Nanobody design against an S4 domain protein

The target is an RNA-binding S4 domain-containing protein from Pseudomonadota, and the binder is a nanobody (VHH).

Target sequence: MAVHTFPLNADFIELHALLKVLGLAPSGGAAKTLVAEGQVRVDGEVETRKARKLRAGQVVHVGGEEIRVVGADGEAQV

Starting nanobody: QVQLVESGGGLVQSGDSLRLSCTASGRSIINMELGWYRQAPGKRRELVADIDEYGGTDYADSVKGRFTISRDNTKDTVYLQMNSLKPEDTAVYYCNALDLIRKAQYWGKGTQVTVSS

Modelled complex:
Amino acid sequence: MAVHTFPLNADFIELHALLKVLGLAPSGGAAKTLVAEGQVRVDGEVETRKARKLRAGQVVHVGGEEIRVVGADGEAQV
Amino acid sequence: QVQLVESGGGLVQSGDSLRLSCTASGRSIINMELGWYRQAPGKRRELVADIDEYGGTDYADSVKGRFTISRDNTKDTVYLQMNSLKPEDTAVYYCNALDLIRKAQYWGKGTQVTVSS
């Protein structure tokens, strides 16, 4: 199992975009399909909405990978 | 650091067309997925269209057949051609970039599109 940390520099990232940017899906279409097929969990619950907005403090699981979204609004990182 | 600058917004009438442009500076877009989001008054920002690093596109159902996203890597620019505009397309349109190498997301400042009936 690998753990990824994604630092947000804005309000949110959509679930499909997170999977794409971290290379956990080979294409945007594949990322959207993984989500639609119920292969992705957000905070322990299956999420099928590809455009689910993710914010700091949320945890995503897909294919034995864990992604921790960090750096919310007002939590500036250098 | 990547900066994204949108242009091409304005006030138009229902049925008109507009073309938005978003130019990246600081880094080539060749290894980026690019997209357009929009935010209407009182609504959440929503994905309108995206285009991956290989040119594959996807669209929100509400704009399919009317909007076309494209990219020109030699100009570091992504476009949104908006045809058959409707008042419900009124929103601030934001450029979004996913840098696939540096694993980072960037937003533009937005450009206003207003469609009068």
């Amino acid at each position: 199992m690998a753990v990824h940390t994604f630092p947000l520099n804005a309000d949110f990232i959509e679930l499909h975009a997170l999977l794409k940017v971290l290379g956990l899906a080979p294409s945007g279409g594949a990322a959207k399909t993984l989500v639609a097929e119920g292969q992705v969990r957000v905070d322990g619950e299956v999420e099928t909405r590809k455009a689910r907005k993710l914010r700091a403090g949320q945890v995503v699981h897909v294919g034995g990978e864990e992604i921790r979204v960090v750096g919310a609004d007002g939590e500036a990182q250098v | 650091q990547v900066q994204l600058v949108e242009s091409g917004g304005g006030l138009v009438q229902s049925g008109d067309s507009l073309r938005l442009s978003c130019t990246a500076s600081g880094r080539s877009i060749i290894n980026m997925e690019l997209g357009w989001y929009r935010q209407a008054p009182g609504k959440r920002r929503e994905l309108v269209a995206d285009i991956d690093e290989y040119g594959g596109t996807d669209y929100a159902d509400s704009v399919k057949g009317r909007f076309t996203i494209s990219r020109d890597n030699t100009k570091d620019t992504v476009y949104l051609q908006m045809n058959s505009l409707k008042p419900e397309d009124t929103a601030v349109y934001y450029c979004n970039a996913l840098d696939l190498i540096r694993k980072a997301q960037y937003w533009g400042k937005g450009t206003q599109v207003t469609v009068s009936s």

Numbering runs sequentially along each chain rather than by an antibody scheme. The site on the target has a hydrophobic patch, formed by helical A17, V21 and L22, strand residue F6, and loop residues F12 and I13. It also has a polar, mostly basic part, with K20, K32, K50, K53 and the short stretch from P26 to G29.

The starting nanobody covers the hydrophobic patch with CDR3, while acidic residues in CDR2 pair with target lysines. Its framework joins in too: Y37 lies against target E14, R45 and W107 against target F12, and R45 makes a backbone hydrogen bond with target K53.

All structures and binding outcomes here are computer predictions, judged by how a model rates the interface, and none is measured. Each trial makes an edit to the template, meaning the best nanobody so far, and is compared with it.

1. Q105W, in CDR3, is predicted to weaken binding greatly. The glutamine hydrogen bonds to the backbone of target F12 and rests against I13, whereas the tryptophan variant cannot be placed on the target with confidence. A slim amide suits an exposed piece of backbone, and a bulky indole probably cannot make the same bond in the same space.

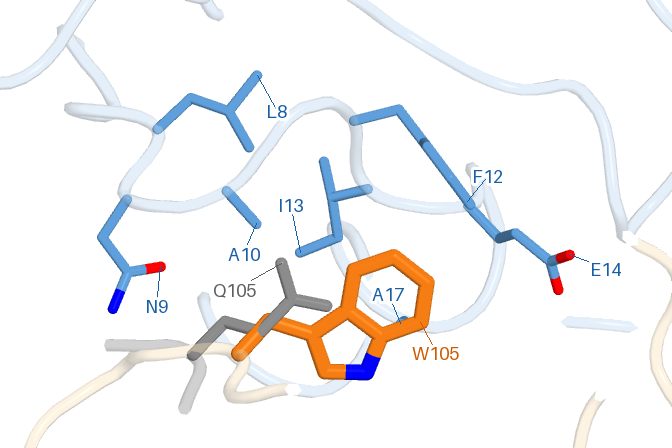
Q105W near target F12, I13 and E14, with the old side chain in gray, the new one in orange and target residues in blue. Dashes in these pictures mark polar contacts in a single prediction; the text counts only contacts that most of the models share.

2. With L98V, in CDR3, predicted binding is much weaker. The leucine sits on A17 and V21 of the target helix, and with valine the model finds no reliable docking. Valine is a carbon shorter, so it may fail to reach a surface where the small alanine offers little to meet it.

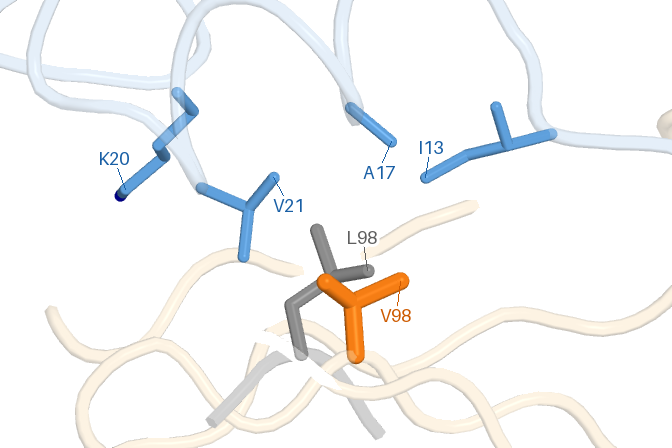
L98V beside target I13, A17, K20 and V21.

3. L98I scores far below the template. Isoleucine matches leucine in size and is similarly hydrophobic, yet the fit on target A17 and V21 gives way to an uncertain complex. This suggests that shape matters here, since isoleucine, like valine, branches right next to the backbone.

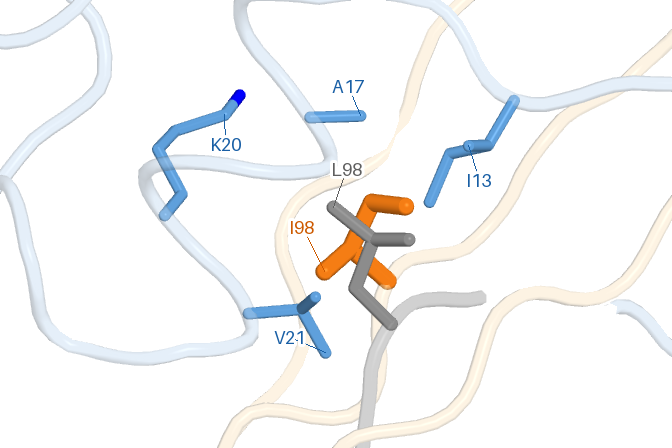
L98I with target I13, A17, K20 and V21 around it.

4. D52S, in CDR2, reduces predicted binding. The aspartate only grazes target K20 and S27, and the serine has no consistent partner. So little contact is lost that the cause may be electrostatic, as a carboxylate can benefit from nearby lysines without forming a direct salt bridge.

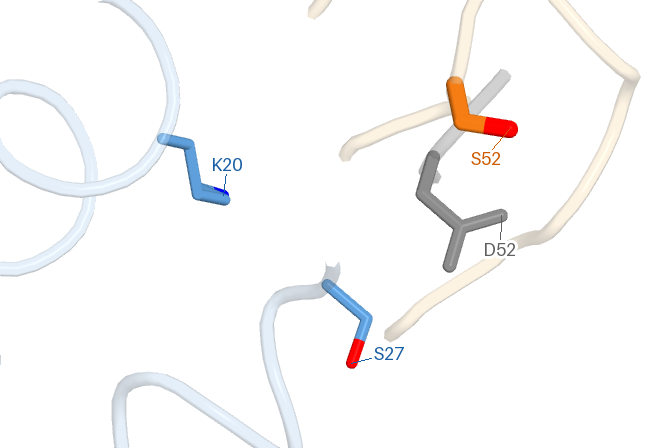
D52S near target K20 and S27.

5. D50W, in CDR2, is predicted to be strongly deleterious. The aspartate forms a salt bridge with target K32, and the variant has no well-defined binding mode. The edit both removes a charge and adds a large ring, and this trial cannot separate the two effects.

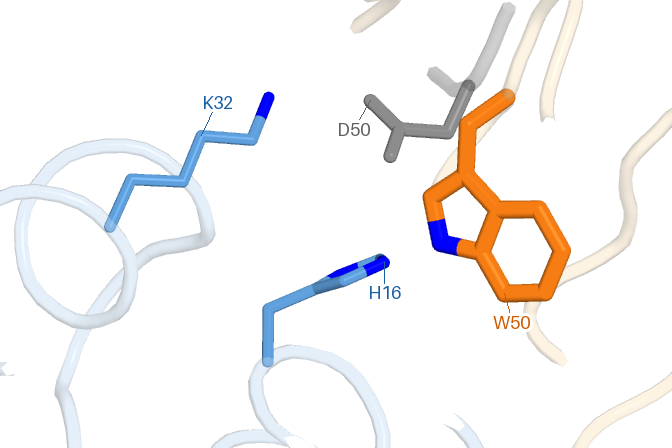
D50W alongside target H16 and K32.

6. K103M, in CDR3, leaves predicted binding essentially unchanged. Methionine lies against target L22 just as the lysine does. Both side chains are long and unbranched, so the contact seems to use the lysine's hydrocarbon stem and to owe little to its charge. The template keeps K103.

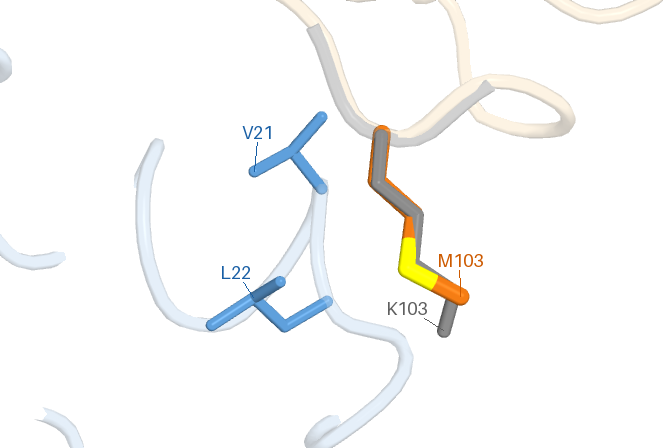
K103M next to target V21 and L22.

7. K103F makes predicted binding far weaker. Where the lysine leans on target L22, phenylalanine leaves the model unsure how the proteins meet. Given that methionine is tolerated, the lost charge is an unlikely cause, and a broad, rigid ring may simply not fit.

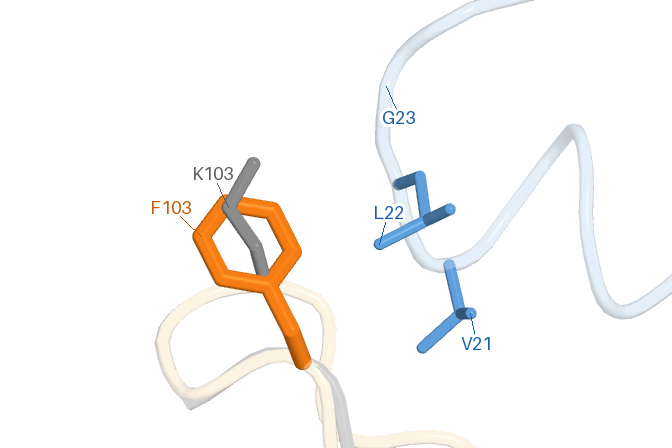
K103F, superimposed on the template's pose, with target V21, L22 and G23.

8. K103I is predicted to strengthen binding. Isoleucine keeps the lysine's contact with target L22 and adds F6 and V21, engaging the strand as well as the helix. Hydrophobicity alone does not account for this, given the methionine and phenylalanine results. More likely a compact, branched side chain has the shape to nestle among these residues. K103I is carried into the template.

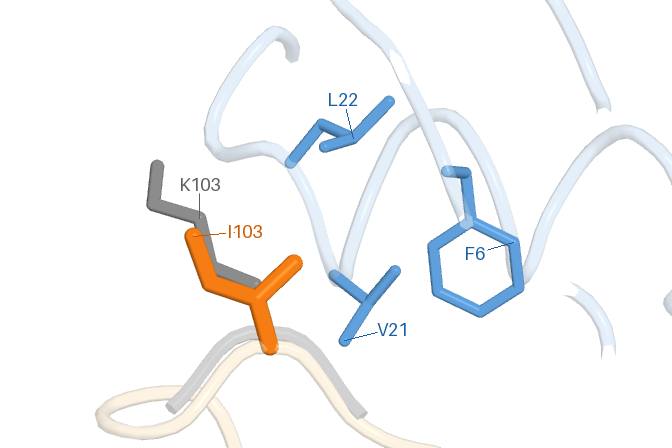
K103I among target F6, V21 and L22.

9. With Y54H, in CDR2, predicted binding is improved. Both rings only brush target P26, so the local contact does not explain the gain. The differences lie elsewhere: binder D52 gains a hydrogen bond to the backbone of target G28, while binder E33 leaves target K20 and binder D58 loses its salt bridge to target K32. The smaller ring may let CDR2 settle a little differently. The template now carries K103I and Y54H.

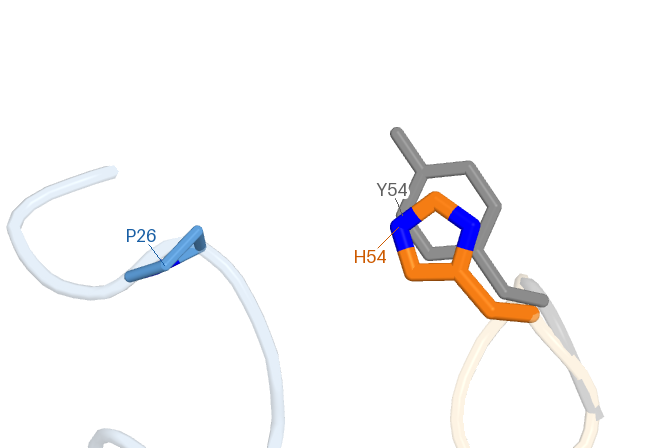
Y54H beside target P26.

10. L98D sharply reduces predicted binding. The leucine's contacts with target A17 and V21 are nonpolar, and with aspartate no dependable complex emerges. Burying a carboxylate there would strip away its water without supplying a partner, which probably adds to the cost of losing leucine's shape.

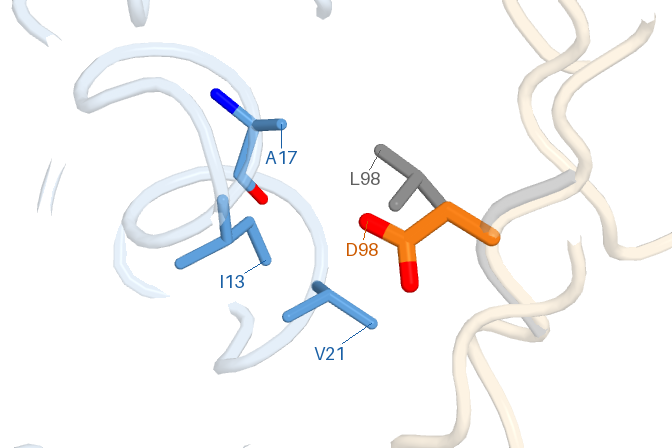
L98D, overlaid on the template's pose, with target I13, A17 and V21.

11. I101S, in CDR3, is predicted to be neutral. Neither isoleucine nor serine makes lasting contact with the target, which is presumably why such a change in size and polarity matters so little, even next door to interface residue L100 of the binder. The template retains I101.

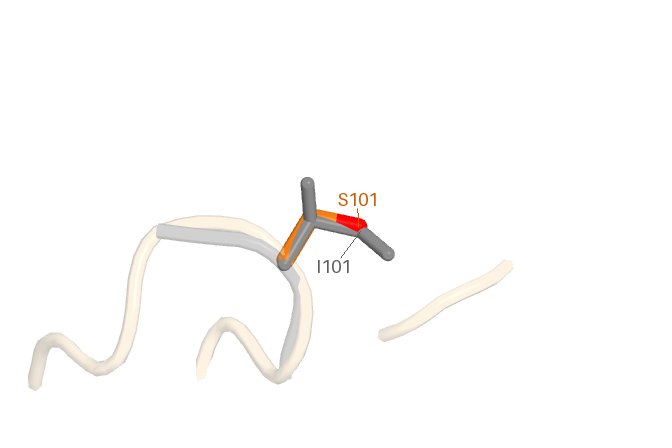
I101S, with no target residue near enough to be shown.

12. Q105W, now made alongside K103I and Y54H, scores far below the template. The glutamine still bonds to the backbone of target F12 and touches I13, and tryptophan again leaves the docking unresolved. The gains at other positions do not appear to make this contact dispensable.

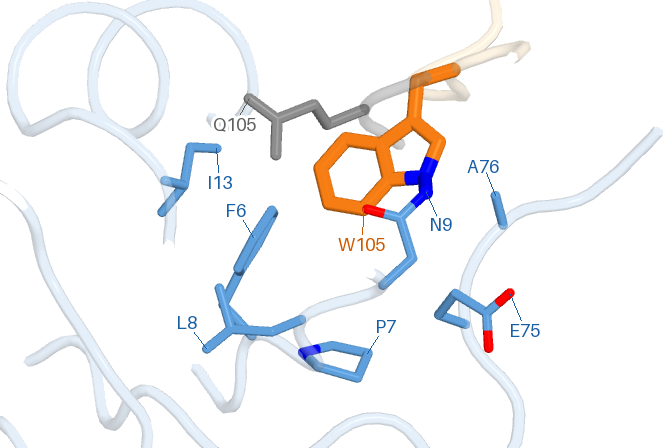
Q105W with target residues including F6, P7, L8, N9 and I13.

13. For L100F, in CDR3, predicted binding is much weaker. Phenylalanine sits on target K20 and V21, as leucine does, but CDR2 loses its salt bridges from D50 to target K32 and from E53 to target K20, along with the hydrogen bond from D52 to target G28. Binder E33 now contacts that same K20 and pairs with its charge, evidently without making up the loss. The larger ring may shift the lysine or the whole nanobody, so that an edit which keeps its own contacts disrupts those of another loop.

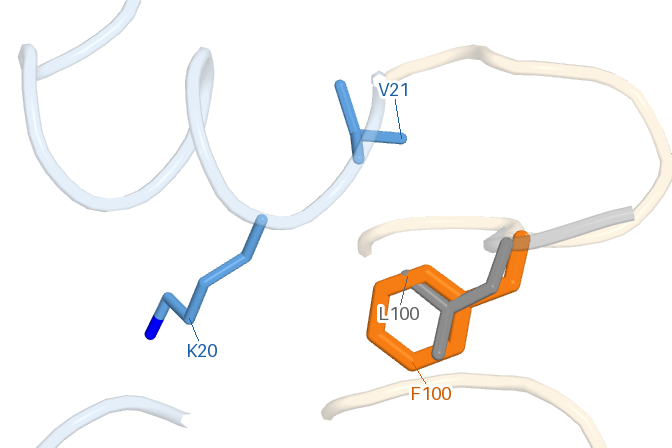
L100F against target K20 and V21.

14. D52S, on the current template, is predicted to be severely deleterious. The aspartate now hydrogen bonds to the backbone of target G28, and serine holds no stable contact in its place. Binder D58 also switches its salt bridge from target K50 to K32, and binder E33 returns to target K20. The penalty is larger than in trial 4, consistent with D52 having taken on a greater role since Y54H.

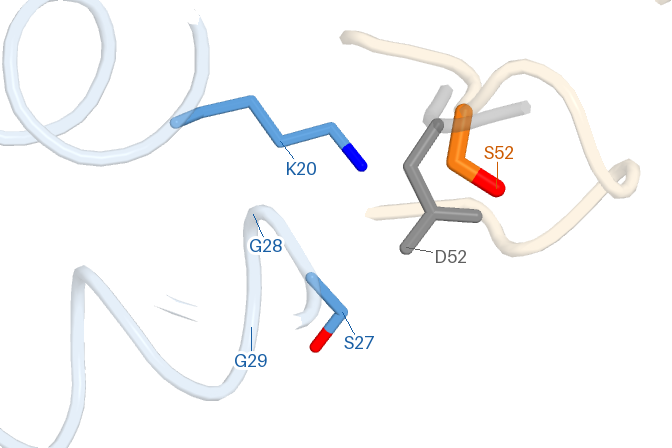
D52S near target K20, S27, G28 and G29.

15. D99Y, in CDR3, is predicted to weaken binding substantially. The aspartate has only a glancing contact with target V21, yet the tyrosine variant cannot be docked convincingly. Direct contacts do not explain this. Position 99 lies between binder L98 and L100, so one possibility is that it helps shape the loop that presents them.

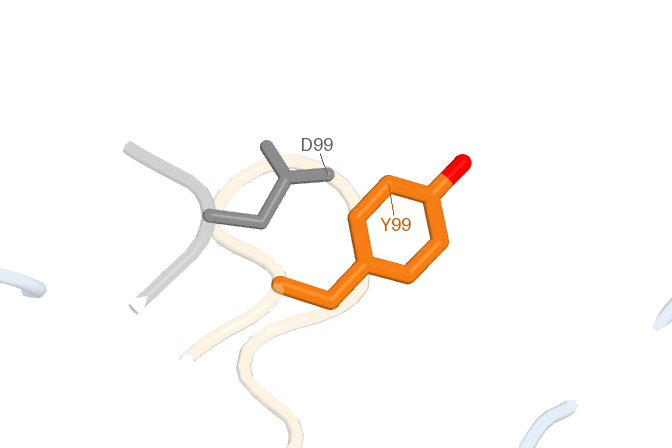
D99Y, with no target residue within drawing distance.

16. After D52Q, predicted binding is greatly reduced. Glutamine skims target S27 and G28 but does not reproduce the aspartate's backbone hydrogen bond. Binder D58 loses its packing against target K32 and its salt bridge to K50, although it gains a salt bridge to K32, and binder E33 again meets target K20. Since both a shorter and a longer neutral side chain fall behind, the position probably depends on aspartate's charge, its reach, or both.

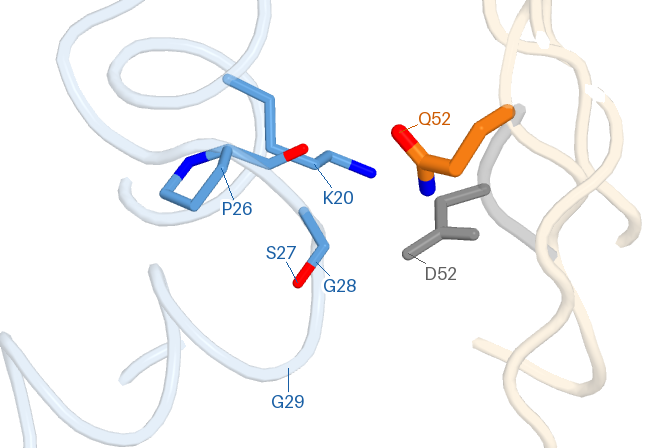
D52Q with target K20 and the stretch from P26 to G29.

17. D50G scores far below the template. Glycine makes no persistent contact, so the salt bridge to target K32 disappears. Binder D52 also loses its bond to target G28, and binder D58 no longer rests on target K32. Glycine adds no bulk, so the missing carboxylate is the simplest explanation shared with D50W, though extra backbone flexibility may contribute here.

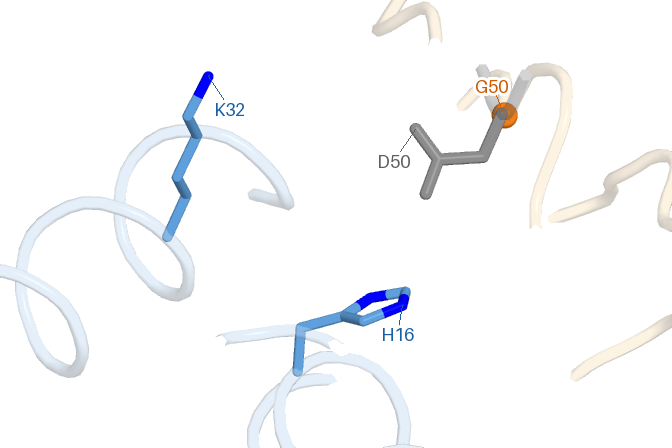
D50G near target H16 and K32.

18. L98F is predicted to be highly deleterious. In place of leucine's fit on target A17 and V21, the model offers no trustworthy arrangement. An aromatic ring thus fares as poorly as the smaller, differently branched and charged replacements, which points to a space closely matched to leucine.

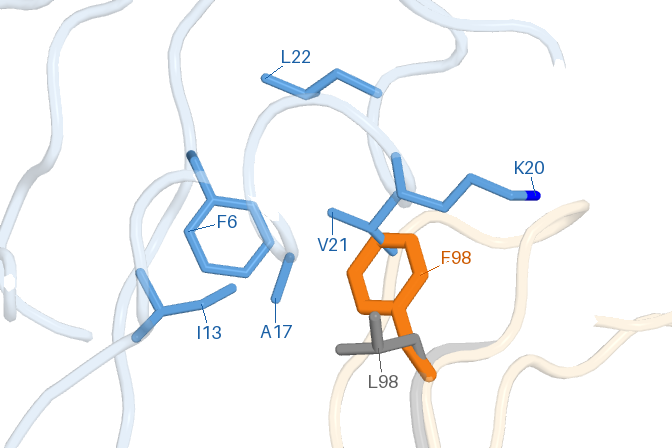
L98F, placed on the template's pose, with target F6, I13, A17, K20, V21 and L22.

The best design overall is the starting nanobody with K103I and Y54H. Its predicted binding is much stronger than that of the start, and its interface is modelled with confidence.

Final nanobody: QVQLVESGGGLVQSGDSLRLSCTASGRSIINMELGWYRQAPGKRRELVADIDEHGGTDYADSVKGRFTISRDNTKDTVYLQMNSLKPEDTAVYYCNALDLIRIAQYWGKGTQVTVSS

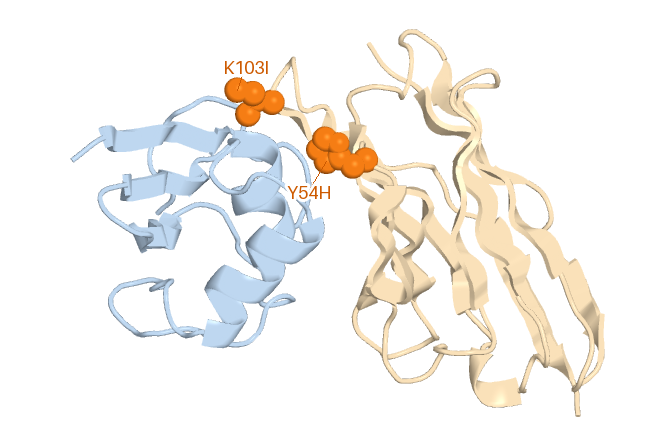
The whole final complex, with the target in pale blue, the nanobody in pale orange, and its changed side chains, H54 and I103, as orange spheres.

On this target's hydrophobic patch, the predictions favor closely fitted aliphatic side chains from CDR3: L98 on target A17 and V21, L100 on target K20 and V21, and I103 on target F6, V21 and L22. Beside them they favor glutamine at 105, bonded to the backbone of target F12. Framework residues Y37, R45 and W107 keep their contacts in the final design, but no edit tests them.

On the basic side, the predictions favor an acidic CDR2, with D50 paired to target K32 and D52 bonded to the backbone of target G28. Binder E53 and D58, also untested, form salt bridges to target K20 and K50 respectively. Histidine is preferred to tyrosine at binder position 54, apparently for an indirect reason, while position 101 accepts serine as readily as isoleucine.

The edits to avoid, on these predictions, are aromatic rings at binder positions 50, 98, 99, 100, 103 and 105, even conservative replacements of L98, and loss of the aspartate at 50 or 52. Across the hydrophobic patch, the modelled interface rewards matching shape more than added bulk.